Client: The target is a DUF1876 domain-containing protein from Actinomycetes, possibly a single domain of it. The site lies mostly across its strands, taking in a loop and a bit of helix.

Target sequence: MTHTTEWKTRVVVFEEGDITKAQASVDTTTATFTGYGMARRNPRDPQVHEIGDELAAGRALADLSRKLINEAAQEVDENEERDPRDSEPSRLWL

Starting minibinder, 85 residues: SREQFEEMFRFYFGPYEDSPEGKGDPDFAELRRRMERLYEEFEERALREAGGDEREARRLMVDNVGELLRQMFRMFREFLRRKAQ

The predicted pose of the binder on its target:
């Protein structure tokens, strides 16, 4: 049997002048995580809003990804500290 | 949560807060408090609409973040307009 869990995510992009800012949020079972990113238009480029949006959004998603991975690593460390002998050896952090 | 608000606020408004115009300005400090109140109102609404279900309330906050940001930026633009007068 396959078990699935769906997480809601939302990316919001805000443009002002030559700067684009973005945030990417995810709701997991226990918490909300938010990543942030920004991009500044290169003076040599024409005004192409989609490039700034994509860069800022991508950076926000990368930051979110890093936060999720860091949280998982923290939880593994805490679980091993509490009960290192009772950790499931066959359950890999695979 | 307050930590989540603070992170969001620093990201969007930290540059102004650290600028000569914003540093130590009591009117900007009041704007920060009003924005935090708005954030709390969004959390309260989400929890109420979720019938007290904290996980669903978090999902609603994610759904509502665009509206929240639009309102925060409206408040900030109005603040800047008044300071320029």
């Amino acid at each position: 049997m396959t078990h699935t869990t769906e997480w809601k995510t939302r990316v919001v992009v805000f443009e002002e002048g030559d700067i684009t800012k973005a945030q990417a949020s995810v709701d997991t079972t226990t918490a909300t995580f938010t990543g942030y990113g920004m991009a500044r238009r290169n003076p040599r480029d024409p005004q192409v809003h989609e490039i700034g949006d994509e860069l800022a959004a991508g950076r926000a998603l990368a930051d979110l990804s890093r936060k999720l991975i860091n949280e998982a690593a923290q939880e593994v460390d805490e679980n091993e500290e509490r009960d290192p002998r009772d950790s499931e050896p066959s359950r890999l952090w695979l | 949560s307050r930590e989540q608000f603070e992170e969001m606020f620093r990201f969007y408004f930290g540059p102004y807060e650290d600028s000569p115009e914003g540093k130590g300005d009591p009117d900007f400090a009041e704007l920060r408090r009003r924005m935090e109140r708005l954030y709390e109102e969004f959390e309260e609404r989400a929890l109420r609409e979720a019938g007290g279900d904290e996980r669903e309330a978090r999902r609603l906050m994610v759904d509502n973040v665009g509206e929240l940001l639009r309102q925060m930026f409206r408040m900030f633009r109005e603040f800047l307009r008044r300071k320029a007068q």

Consultant: The binder meets that site with helices 1 and 3. All structures and effects here are computed predictions, with no binding measurements behind them. Each round mutates the incumbent, the best binder so far, and is judged against it.

Client: What does Arg59 to Glu do?

Consultant: It is about level by the score, so the incumbent stays. This helix 3 residue trades a salt bridge with target Asp27 for a like-charge pairing, but still rests against it and adds contact with target Lys8. The bridge seems dispensable.

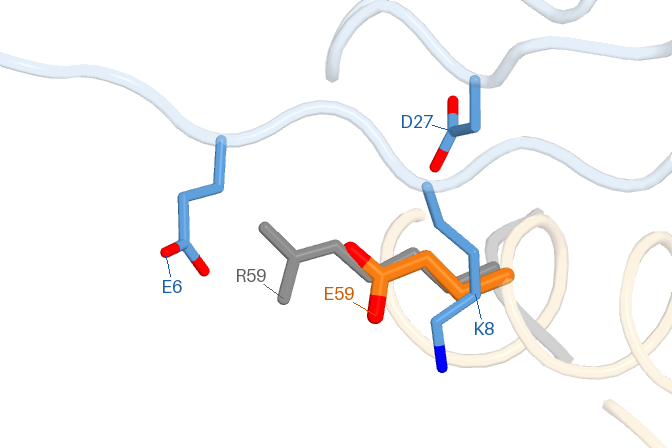
Arg59 to Glu, with the old side chain gray, the new one orange, and target Glu6, Lys8 and Asp27 blue. The close-ups each come from a single predicted structure, whose polar contacts are dashed; the text counts only contacts that most of the models share.

Client: And Met8 to Arg with Arg77 to Pro?

Consultant: The pair is predicted to diminish binding. Met8, on helix 1, only grazes target Gln23 and Tyr36, while Arg77 has no lasting contact. The variant cannot be placed reliably. Proline may disrupt helix 3, but either mutation could be responsible.

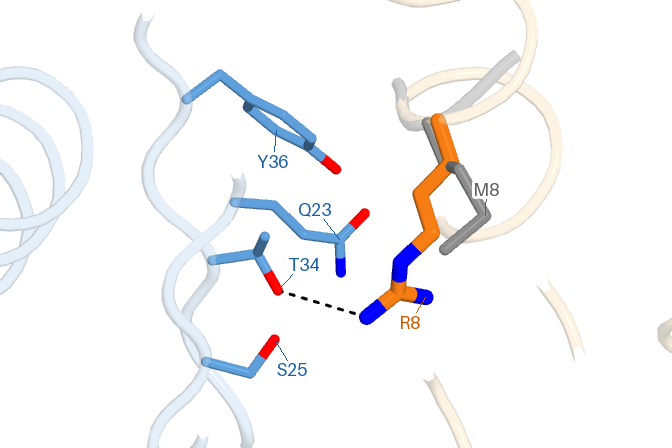
Met8 to Arg, near target Gln23, Ser25, Thr34 and Tyr36.

Client: What about Tyr12 to Leu?

Consultant: It is far inferior by the score. From helix 1, Tyr12 lies against target Lys21 and Gln23 and hydrogen-bonds to the latter. Leucine offers neither a ring nor a polar group, which may explain why no dependable complex emerges.

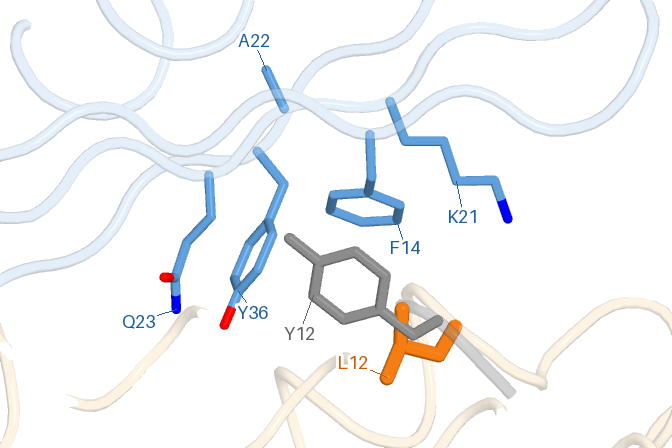
Tyr12 to Leu, beside target Phe14, Lys21 and Gln23.

Client: How do Arg58 to Lys and Leu69 to Tyr fare?

Consultant: Together they are inferior by the score. On helix 3, Arg58 forms a salt bridge with target Asp27 and a hydrogen bond to the Thr29 backbone; lysine keeps the charge but makes neither. Tyr69 reaches target Phe14, while binder Val62 loses its backbone hydrogen bond to target Arg10. The two mutations' effects cannot be separated.

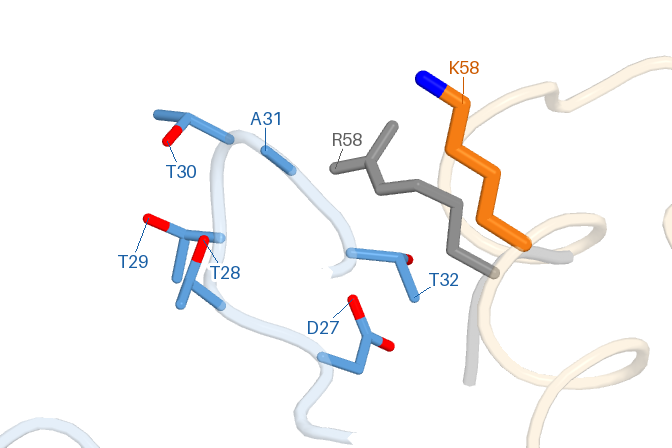
Arg58 to Lys, with target Asp27 through Thr32.

Client: Suppose Phe11 to Tyr comes with Arg58 to Glu?

Consultant: That is predicted to diminish binding sharply. Phe11, on helix 1, nestles against target Lys21, Tyr36 and Gly37. The added hydroxyl may fit poorly there, and Glu58 may repel target Asp27, but the variant's placement is too uncertain to tell.

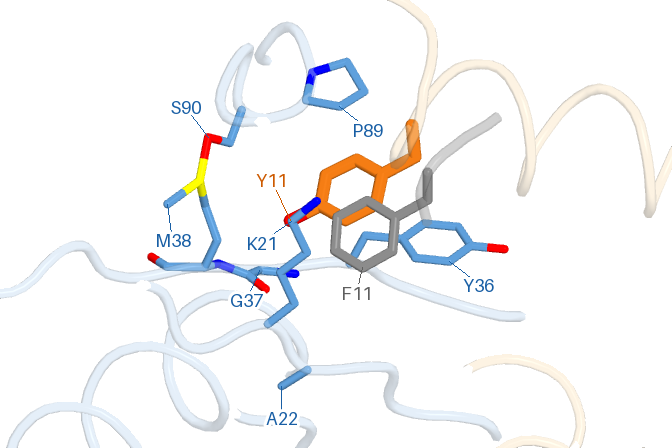
Phe11 to Tyr, among target Lys21, Tyr36 and Gly37.

Client: And Phe11 to Arg alone?

Consultant: By the score it is far inferior. No trustworthy arrangement is found, plausibly because a flexible, charged chain cannot replace a flat, nonpolar ring against target Tyr36 and Gly37.

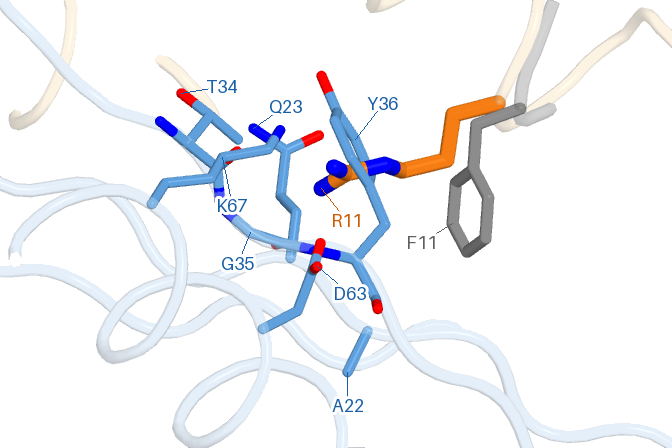
Phe11 to Arg, laid onto the earlier design's pose, near target Gln23, Tyr36 and Lys67.

Client: What happens with Phe73 to His?

Consultant: It is predicted to boost binding, and His73 joins the incumbent. Both rings touch target Phe14 from helix 3. Histidine is smaller and more polar, but the contacts do not explain the gain.

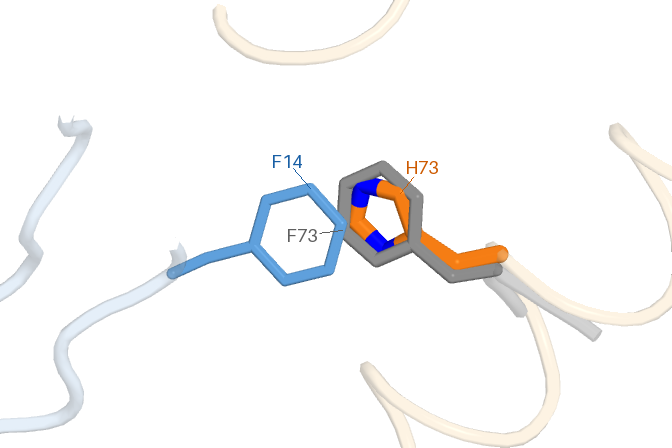
Phe73 to His, next to target Phe14.

Client: How about Tyr12 to Trp?

Consultant: This is superior by the score and is carried forward with His73. Tryptophan keeps the contacts with target Lys21 and Gln23, including the Gln23 hydrogen bond, and adds target Phe14 and Ala22, though the backbone bond to Lys21 goes. Binder Met8 also settles against target Gln23, and binder Val62 against target Asp27. The larger ring probably helps by covering more of the strands while still offering a hydrogen-bond donor.

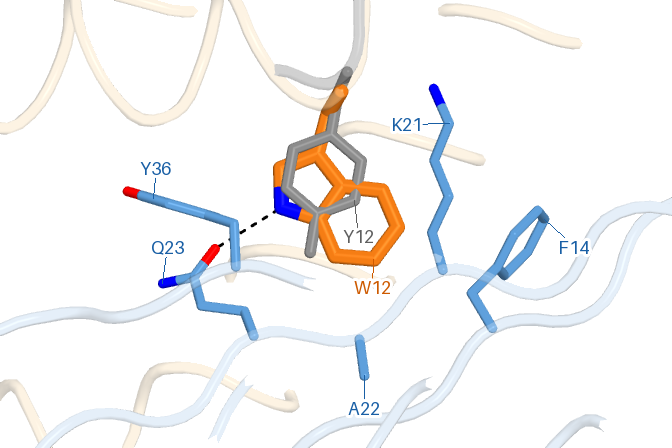
Tyr12 to Trp, with target Phe14, Lys21, Ala22 and Gln23.

Client: What of Arg55 to Asn plus Val62 to Tyr?

Consultant: They are predicted to diminish binding greatly. On helix 3, Asn55 keeps little of arginine's contact with target Thr29. Tyr62 hydrogen-bonds to the target backbone at Lys8, Thr9, Arg10 and Ser25, yet binder Arg59 comes off target Asp27. The bulky ring may shift the helix, though neither mutation is isolated. More contacts need not mean a better design.

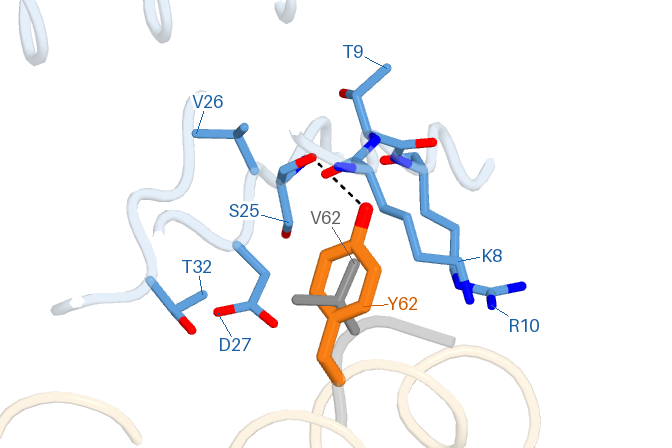
Val62 to Tyr, facing target Lys8, Arg10, Ser25 and Asp27.

Client: And Trp12 to Phe with Asp63 to Glu?

Consultant: This round is inferior by the score. Phe12 touches target Tyr36 but gives up target Phe14, Ala22 and the Gln23 hydrogen bond. On helix 3, Glu63 keeps a backbone hydrogen bond to target Arg10 but lacks aspartate's salt bridges to target Lys8 and Arg10. This pairing alone cannot show which loss matters.

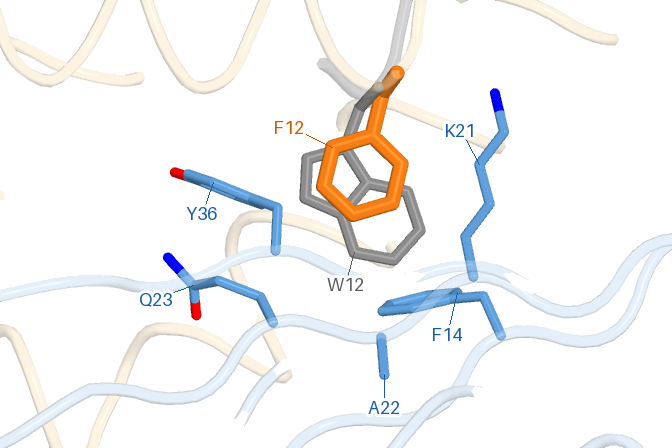
Trp12 to Phe, near target Phe14, Gln23 and Tyr36.

Client: What does Phe11 to Val give?

Consultant: A design far inferior by the score. Valine still touches target Tyr36, but loses target Lys21 and Gly37, along with the backbone hydrogen bond to Lys21. Being nonpolar is apparently insufficient without the ring's reach and shape.

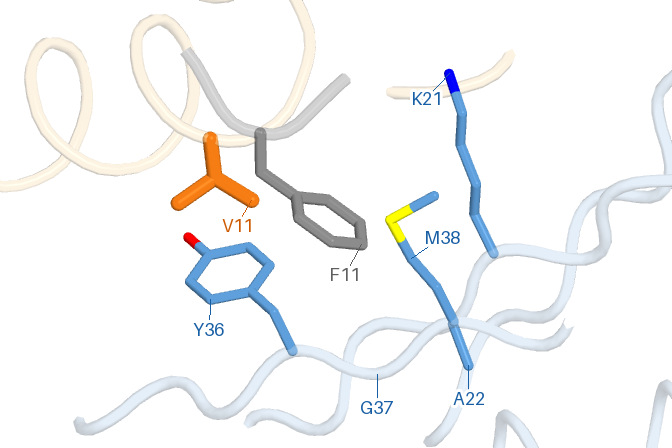
Phe11 to Val, beside target Lys21, Tyr36 and Gly37.

Client: How does Trp12 to Tyr do alongside Gly66 to Trp?

Consultant: The combination is predicted to diminish binding substantially. Tyr12 surrenders target Phe14 and Ala22. On helix 3, Trp66 presses on target Val12, which glycine only brushes. The drop exceeds the earlier gap between tyrosine and tryptophan, suggesting that bulk at binder position 66 adds a cost.

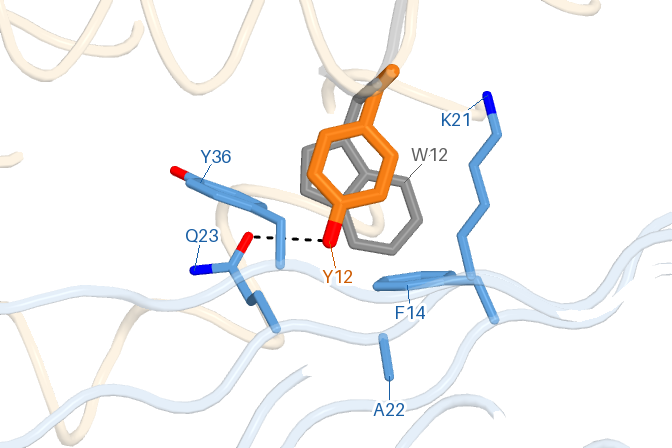
Trp12 to Tyr, with target Phe14, Lys21, Ala22 and Gln23.

Client: And Trp12 to Gln by itself?

Consultant: It comes out far inferior by the score. Glutamine hydrogen-bonds to target Gln23 and touches target Phe14, but no longer lies across Lys21, Ala22 and Gln23 on that strand. Binder Phe11 also loses its backbone bond to target Lys21. Hydrogen bonding seems a poor substitute for a broad ring.

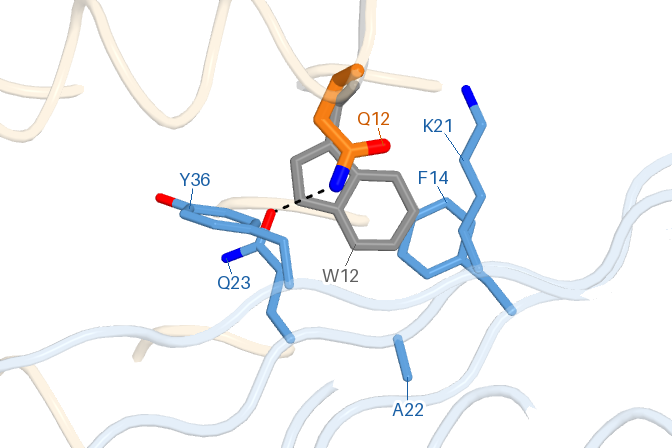
Trp12 to Gln, near target Phe14, Lys21 and Gln23.

Client: What about Trp12 to Phe with Gln71 to Arg?

Consultant: They are predicted to diminish binding. Position 71, on binder helix 3, has no stable target contact either way. Phe12 reaches target Phe14 here but misses target Ala22 and cannot hydrogen-bond to Gln23 through its ring, making it the likelier cause.

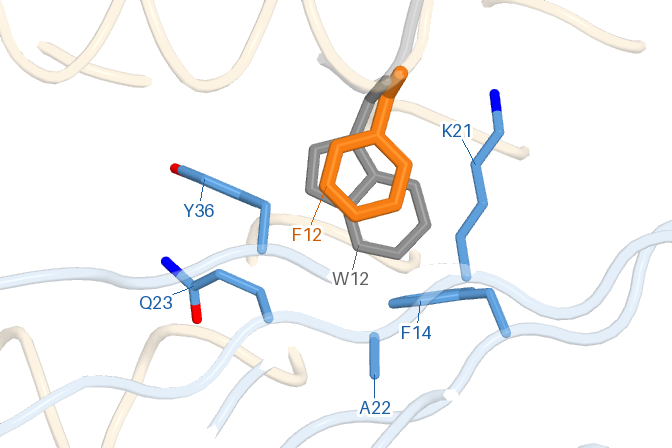
Trp12 to Phe, among target Phe14, Ala22 and Gln23.

Client: And Trp12 to Phe with Leu47 to Glu?

Consultant: That pair is inferior by the score. Position 47, on binder helix 2, stays clear of the target, and Phe12 makes the same contacts as in the previous round. Three similar declines with different partners implicate phenylalanine, though it never appears alone.

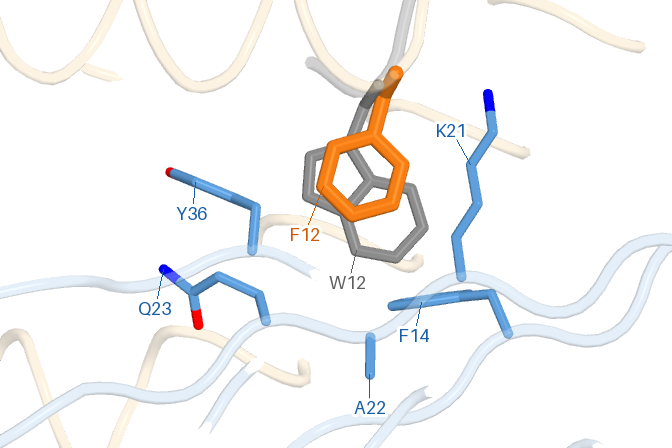
Trp12 to Phe, facing target Lys21, Gln23 and Tyr36.

Client: How do Trp12 to Leu and Gly66 to Leu compare with the incumbent?

Consultant: They are far inferior by the score. The binder finds no convincing position, as with Leu12 earlier. Removing the ring from target Lys21 and Gln23 could suffice, so the effect of Leu66 remains unclear.

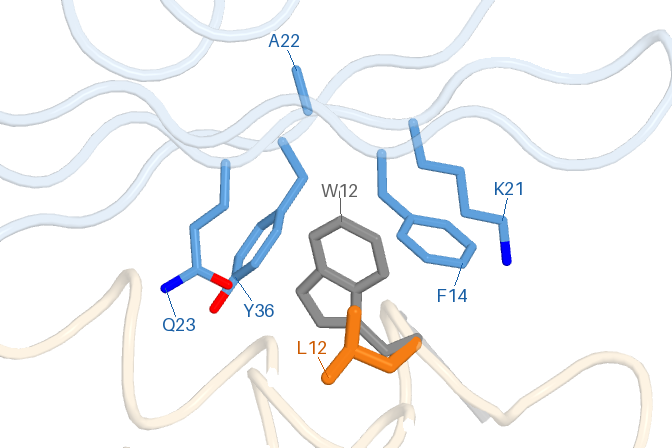
Trp12 to Leu, laid onto the earlier design's pose, with target Phe14, Lys21 and Gln23.

Client: What follows from Phe11 to Ile and Arg59 to Lys?

Consultant: These mutations are predicted to diminish binding severely. They remove the ring lying on target Tyr36 and Gly37 and alter the side chain touching target Asp27. The resulting complex is too uncertain for new contacts to be read.

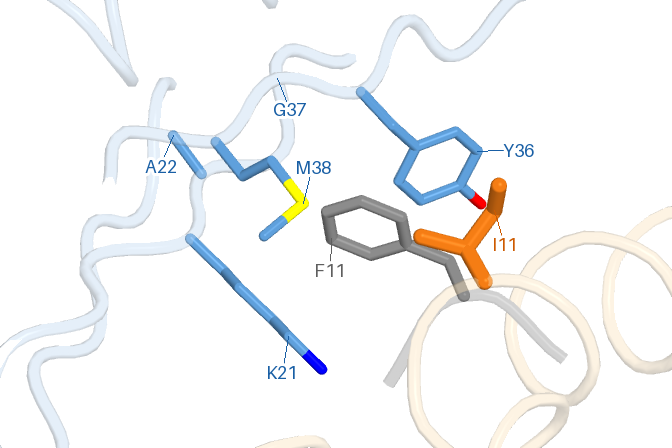
Phe11 to Ile, near target Lys21, Tyr36 and Gly37.

Client: And Phe11 to Ile on its own?

Consultant: It is also far inferior by the score, again with no reliable placement, so Lys59 is not needed for the drop. Like valine, branched isoleucine probably cannot mimic a flat ring over target Gly37, where the absent side chain leaves backbone exposed.

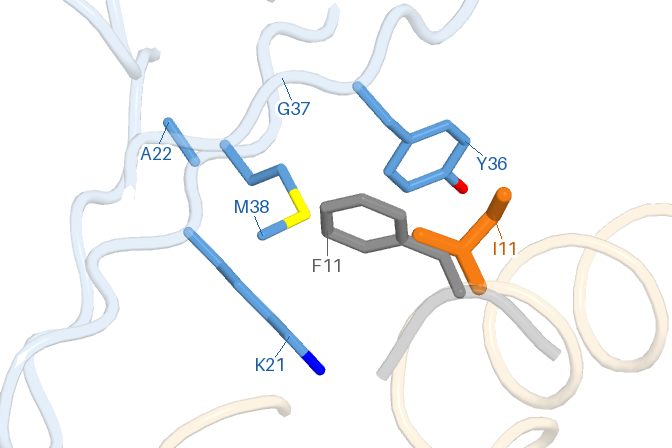
Phe11 to Ile, beside target Ala22, Tyr36, Gly37 and Met38.

Client: What about Arg55 to Val with Asp63 to Glu?

Consultant: The pair is predicted to boost binding, and both enter the incumbent. Val55 keeps the contact with target Thr29. Glu63 retains the backbone bond to target Arg10 but drops both salt bridges. Binder Glu7 gains a hydrogen bond to target Tyr36, while binder Val62 loses its backbone bond to Arg10 and its contacts with target Thr9 and Asp27. These mixed changes do not clearly explain the gain, and neither mutation earns sole credit.

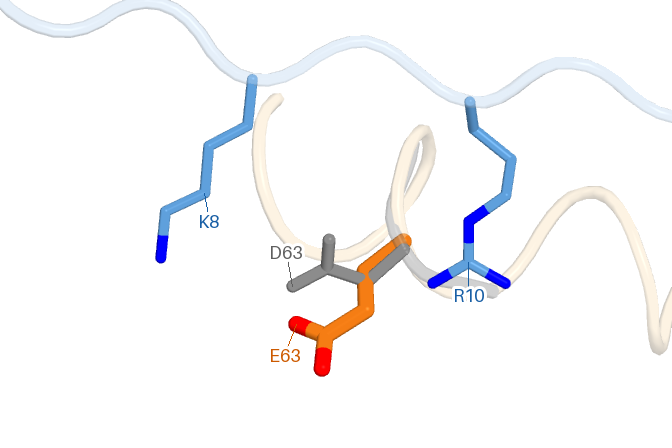
Asp63 to Glu, with target Lys8 and Arg10.

Client: Which design is best overall?

Consultant: That one, combining Tyr12 to Trp, Arg55 to Val, Asp63 to Glu and Phe73 to His. It is far superior to the start by the score, and its interface is predicted with confidence.

Its sequence: SREQFEEMFRFWFGPYEDSPEGKGDPDFAELRRRMERLYEEFEERALREAGGDEVEARRLMVENVGELLRQMHRMFREFLRRKAQ

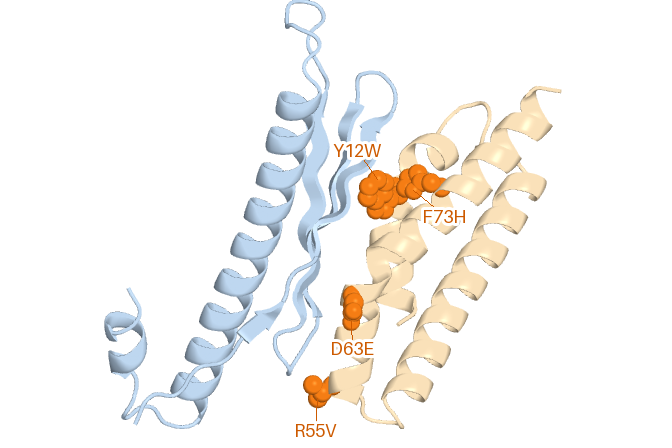
The whole final complex, with the target pale blue, the binder pale orange, and side chains that differ from the start as orange spheres.

Client: So what does this target want from a binder?

Consultant: The predictions favor two neighboring aromatics on helix 1: Phe11 over target Lys21, Tyr36 and Gly37, and Trp12 spanning target Phe14, Lys21 and Ala22 while hydrogen-bonding to Gln23. Nearby, binder Glu7 pairs with target Lys67, though no round tests it.

On helix 3, the favored design has Arg58 engaging target Asp27 and Thr29, His73 against target Phe14, compact Val62 and Gly66, and Val55 together with Glu63. Salt bridges from binder positions 59 and 63 appear optional.

Above all, the predictions argue against branched or charged replacements for Phe11, and against losing the ring at binder position 12. More tentatively, since the evidence comes from paired mutations, they disfavor replacing Arg58, adding bulk at binder positions 62 or 66, and putting proline in helix 3.